Substitutions in an antibody Fv against a yeast KH domain

The target is the KH domain of heterogeneous nuclear rnp K-like protein 2 from Saccharomyces cerevisiae: IGYVRLIVANSHISSIIGKAGATIKSLINKHGVKIVASKDFLPASDERIIEIQGFPGSITNVLIEI

The starting Fv, with VH and VL each numbered sequentially, is: VH: QVQLVQSGAEVKKPGSSVKVSCKASGGSISDNDISWVRQAPGQGLEWMGWIIVIDGYTNYAQKFQGRVIITADESSNTAYMELNSLKSEDTAVYYCAKIMLNEPEELVFSGGLGLDIWGQGTMVTVSS VL: DIVLTQTPLSLPVSLGDQASISCRSSQSLELFDDESYLHWYLQKPGQSPKLLIYKGSNRFSGVPDRFSGSGSGTDFTLKISRVEAEDLGVYFCSQGLPRNPYTFGAGTKLELK

Every structure described here, and every gain, loss or lack of change, is computed rather than measured.

Is the VH I54L candidate predicted to bind worse than the starting design? No, it is better. VH I54 rests against target A22, whereas the leucine only brushes A22, T23 and S26 along the same helix. VH D55 also loses its hydrogen bond to target S26, and VH K98 comes near the like-charged target K25, so the contacts do not explain the gain. This candidate becomes the template, the best design so far, on which substitutions are made.

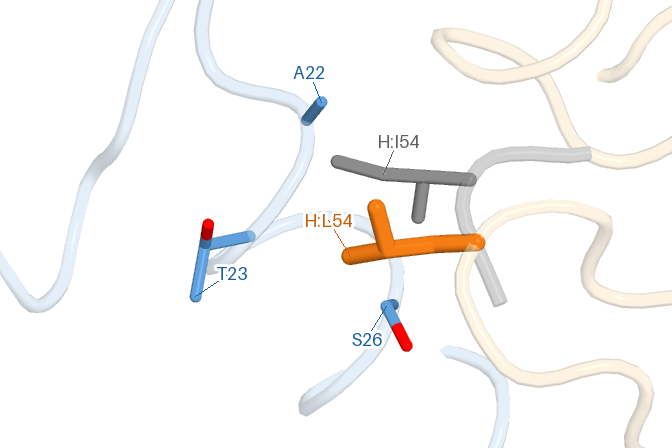
VH I54L beside target A22, T23 and S26, with the old side chain gray, the new one orange and target residues blue. Only one of the repeated predictions is pictured each time, with dashes for its possible hydrogen bonds; the discussion ignores those that don't recur across predictions.

VH V108T would impair recognition of the target: true? True, predicted recognition is impaired, and the template keeps valine. Both side chains lie against target V36, on a strand, but threonine swaps a methyl for a hydroxyl, which probably suits that nonpolar neighbor less. Elsewhere, VH I99 loses a backbone hydrogen bond to target K25, while VH D55 regains its bond to target S26.

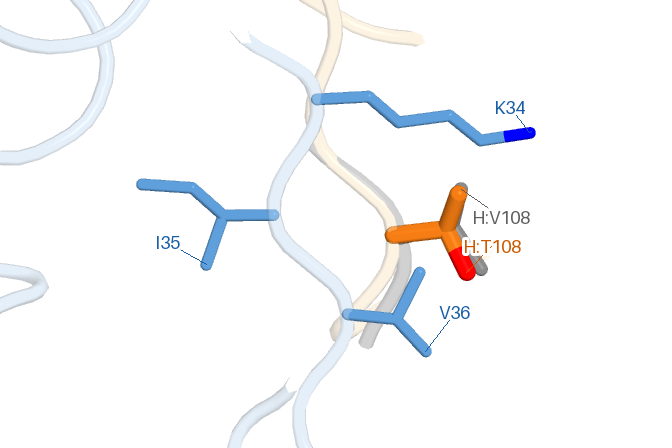
VH V108T with target K34, I35 and V36.

A quick check on VH L101D: gain, loss or wash? A large predicted gain. In CDR-H3, the leucine merely leans on target K25, while aspartate forms a salt bridge with it. Giving this lysine an opposite charge is the likely source of the improvement, and VH D101 enters the template.

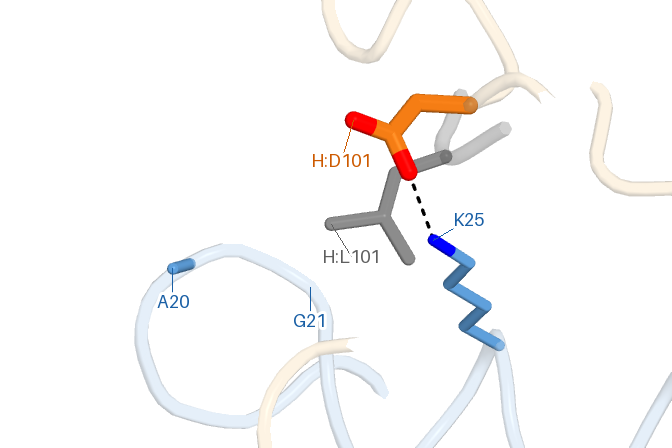
VH L101D near target A20, G21 and K25.

Is the candidate combining VH I99V and VL F32A a poorer binder than the template? Yes, it is predicted to be far poorer, and neither substitution is kept. In the template, VH I99 makes a backbone hydrogen bond to target K25, and VL F32 covers target I1, V33, K34, Q53 and G54. The candidate cannot be placed reliably on the target. Removing that broad aromatic contact is a plausible cause, but the two effects cannot be separated.

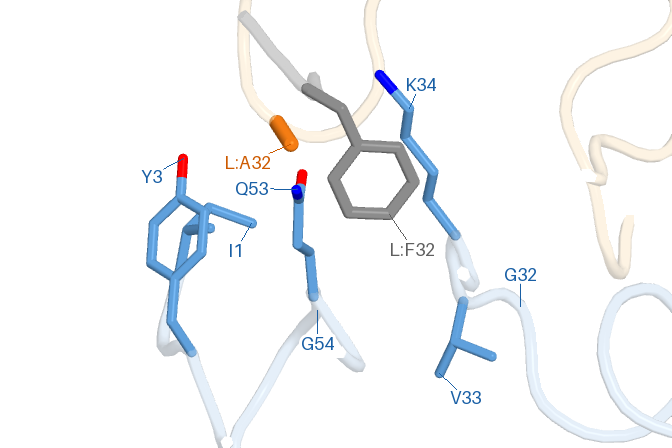
VL F32A among target residues including I1, V33, K34, Q53 and G54.

Is the effect of VH F109Y on predicted affinity enhancing, neutral or detrimental? About neutral, so phenylalanine stays. VH F109 touches target I17, I24 and I28, and its backbone hydrogen-bonds to that of target I35. Tyrosine preserves all of this except the I17 contact, suggesting that either ring can serve at this hydrophobic patch.

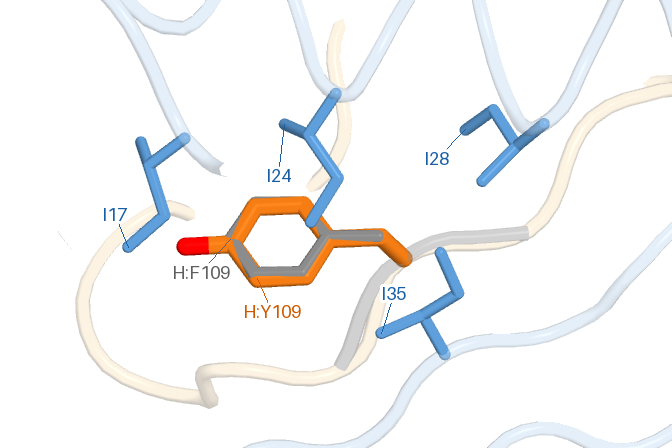
VH F109Y with target I17, I24, I28 and I35.

In which direction do VH I52Y and VH L54H together push predicted binding? Nowhere much, and the template stays put. VH I52 contacts target S26, N29 and K30, but tyrosine reaches only S26. VH L54 also touches target S26 in the current template, whereas histidine finds no lasting partner. VH D55 gains a hydrogen bond to target S26 and is no longer near the like-charged target E65, which may offset the lost packing.

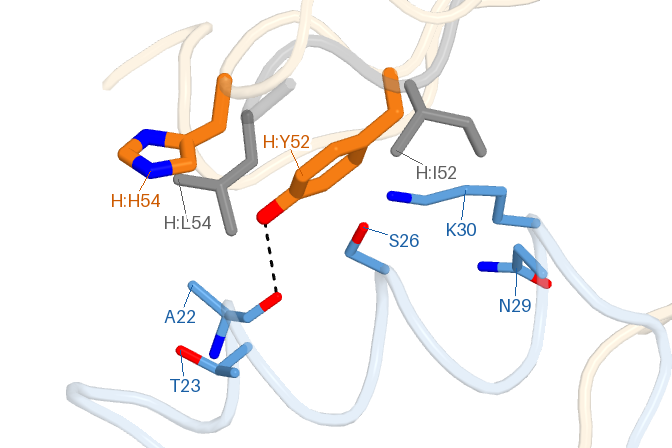
VH I52Y and VH L54H alongside target A22, T23, S26, N29 and K30.

Is the VL P98T candidate worse at binding than the template? Yes, it is predicted to be much worse, and proline is retained. VL P98 sits against target G32, and the threonine candidate has no dependable bound structure to compare. Proline restricts the backbone, so it may hold CDR-L3 in a shape that fits against this glycine.

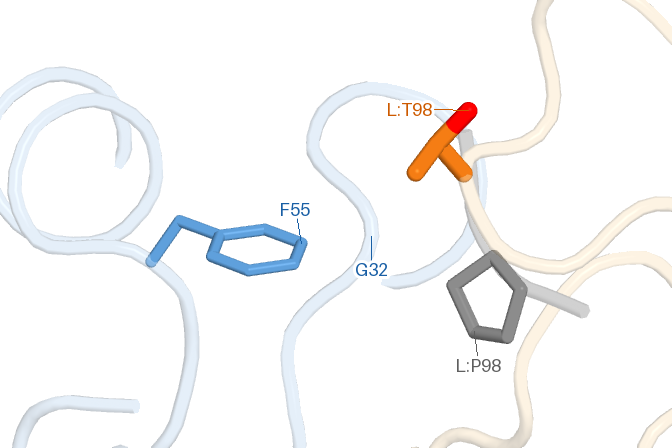
VL P98T near target G32 and F55.

VL D33L would impair recognition of the target: true? Not true; predicted recognition stays about steady, and the template is unchanged. The aspartate forms a salt bridge with target K34, while leucine makes no persistent contact. That bridge appears dispensable, perhaps because VL E35, which pairs with the same lysine in the starting design, is still available.

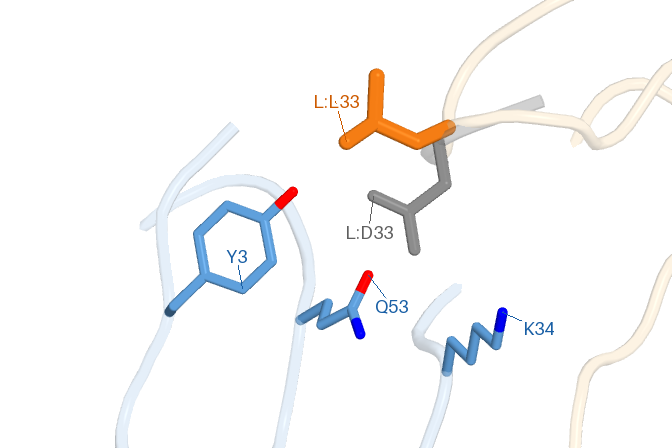
VL D33L with target Y3, K34 and Q53.

Do VH V108F and VH G111L together make a gain, a loss or a wash? A large predicted loss, and both are dropped. In the template, VH V108 meets target V36, and VH G111 grazes target I28, N29 and V33. No trustworthy complex emerges for the candidate. Added bulk could crowd CDR-H3 away from the target, or the loop could need glycine's flexibility, but neither substitution can be blamed individually.

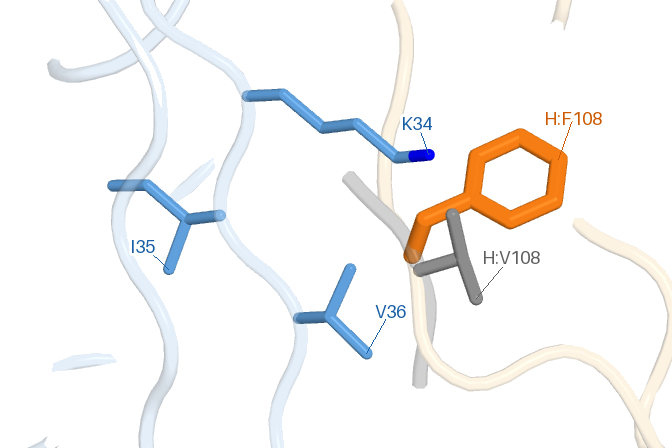
VH V108F beside target K34, I35 and V36.

Is the VH N32D candidate a poorer binder than the template? No, it is predicted to be a better one. The asparagine in CDR-H1 hardly reaches target K25, while the similarly sized aspartate makes a salt bridge with it. The lysine seems able to use another acidic partner even with VH D101 present. VH D32 joins the template.

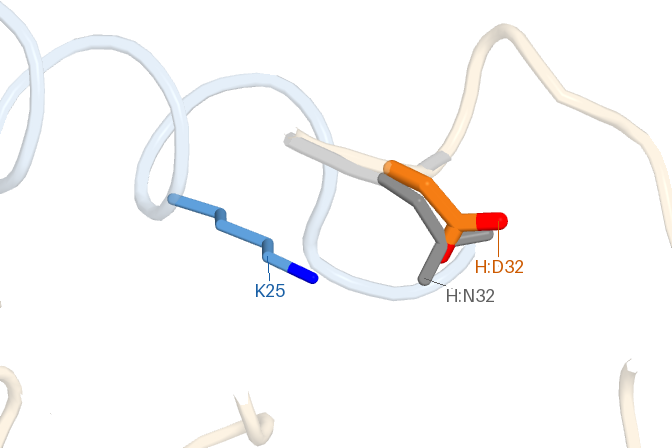
VH N32D with target K25.

How does VH F109I classify for predicted affinity: enhancing, neutral or detrimental? Strongly detrimental, so it is set aside. Phenylalanine spans target I17, I24 and I28 and pairs its backbone with target I35; where isoleucine would sit is uncertain. Since tyrosine is tolerated, the site seems to need the size or flatness of a ring as well as hydrophobicity.

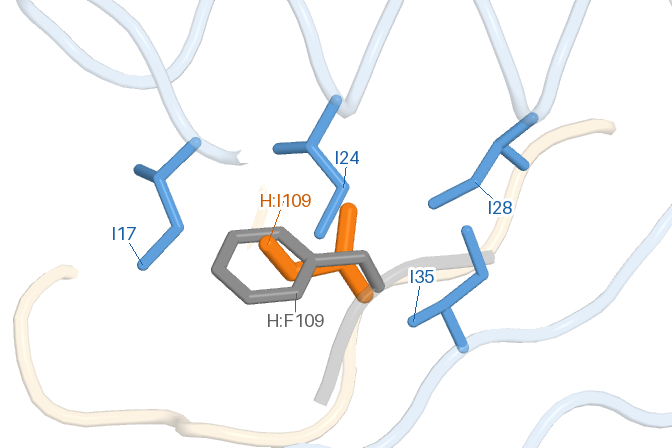
VH F109I among target I17, I24, I28 and I35.

In which direction does VH V108Q push predicted binding? Sharply downward, and valine remains. Glutamine still touches target V36, as valine does, so no lost contact accounts for the drop. Taken with the threonine result, it suggests that a polar side chain is a poor match for this spot.

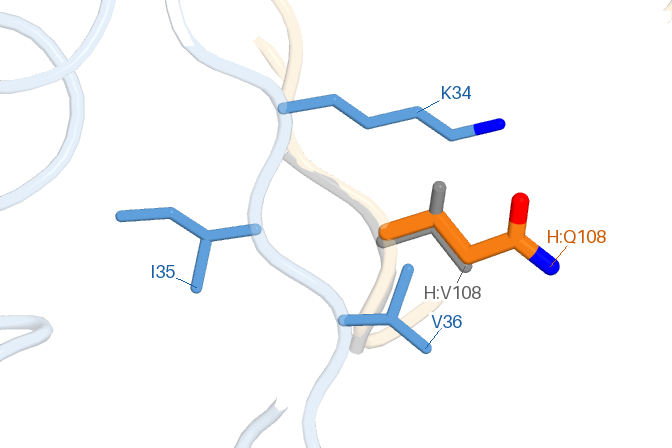
VH V108Q next to target K34, I35 and V36.

Is the VH F109V candidate expected to bind worse than the template? Yes, far worse, and phenylalanine stays. Valine keeps the contacts with target I24 and I28 and the backbone bond to I35, but loses I17. VH L107 picks up target I17 and gives up target K39. Tyrosine also loses I17 at no evident cost, so the missing aromatic bulk is the likelier explanation.

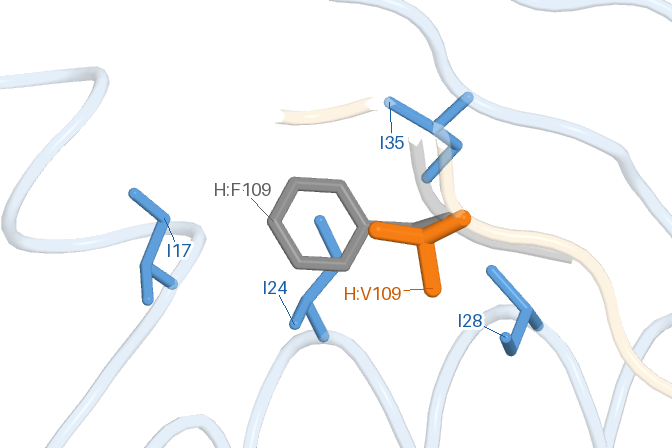
VH F109V with target I17, I24, I28 and I35.

VH G112N would impair recognition of the target: true? True, predicted recognition is severely impaired, and glycine is kept. Glycine only skims target N29, and asparagine hydrogen-bonds to it. However, VH D33 loses its own bond to that residue, VH D32 loses its salt bridge to target K25, and VH I52 leaves target K30. Fitting a side chain here apparently disturbs more than the new bond repays.

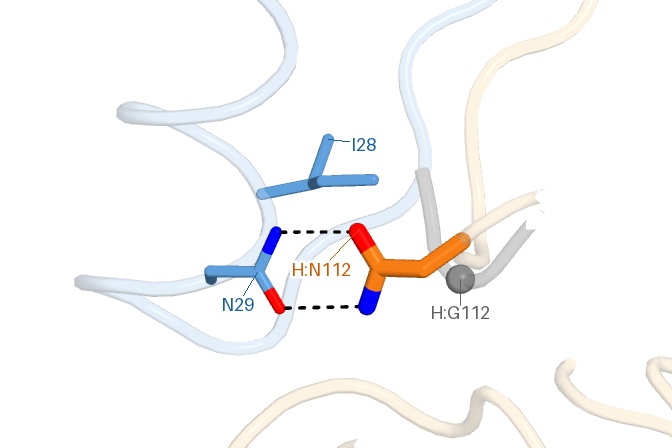
VH G112N near target I28 and N29, with the old binder laid onto the new pose.

A quick check on VH D33I with VH S110T: gain, loss or wash? A predicted gain, and both enter the template. VH I33 keeps the contact with target K25 and replaces the hydrogen bond to target N29 with packing. VH S110 rests on target K34, whereas threonine lightly touches target I28, V33 and K34. Nearby, VH D31 gains a contact with target A20 and a backbone hydrogen bond to target K25, as VH I99 loses its own. VH D55 bonds to target S26 again, and like charges separate: VH D55 from target E65, and VH K98 from target K25. The benefit may come from this wider adjustment, and neither substitution can be credited alone.

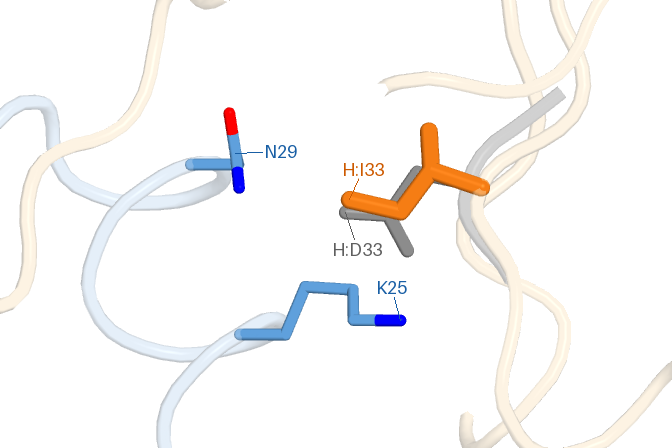
VH D33I beside target K25 and N29.

The best design overall carries VH N32D, D33I, I54L, L101D and S110T, with VL unchanged. It has a confidently modelled interface and is predicted to bind far better than the start: VH: QVQLVQSGAEVKKPGSSVKVSCKASGGSISDDIISWVRQAPGQGLEWMGWIIVLDGYTNYAQKFQGRVIITADESSNTAYMELNSLKSEDTAVYYCAKIMDNEPEELVFTGGLGLDIWGQGTMVTVSS VL: DIVLTQTPLSLPVSLGDQASISCRSSQSLELFDDESYLHWYLQKPGQSPKLLIYKGSNRFSGVPDRFSGSGSGTDFTLKISRVEAEDLGVYFCSQGLPRNPYTFGAGTKLELK

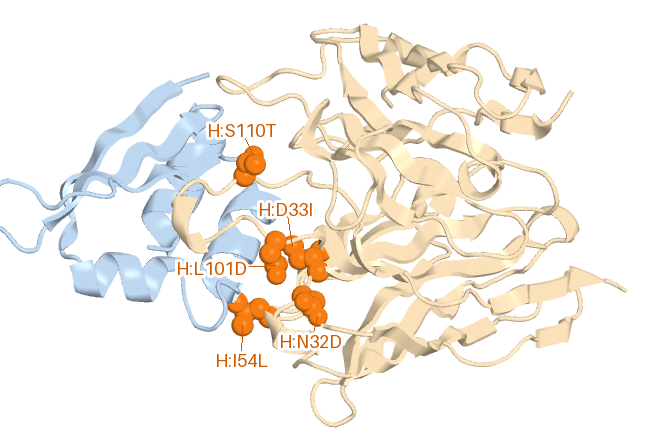
The final complex, with the target pale blue, the binder pale orange and side chains that differ from the start as orange spheres.

The predictions favor acidic side chains around target K25, above all at VH 101 and also at VH 32. They favor a CDR-H3 that pairs its backbone with target I35 and A37, places a compact nonpolar valine at VH 108 against target V36, and offers an aromatic ring at VH 109 to target I24 and I28. Along the target helix, leucine is preferred to isoleucine at VH 54, while VH I33 and VH T110 are supported only as a pair. On VL, proline at 98 is worth keeping, and probably phenylalanine at 32, though its removal is seen only alongside another substitution. The salt bridge from VL D33 seems optional.

The changes to avoid, on these predictions, are polar residues at VH 108, smaller branched residues at VH 109, and a side chain at VH 112 that adds a hydrogen bond at the expense of the surrounding contacts.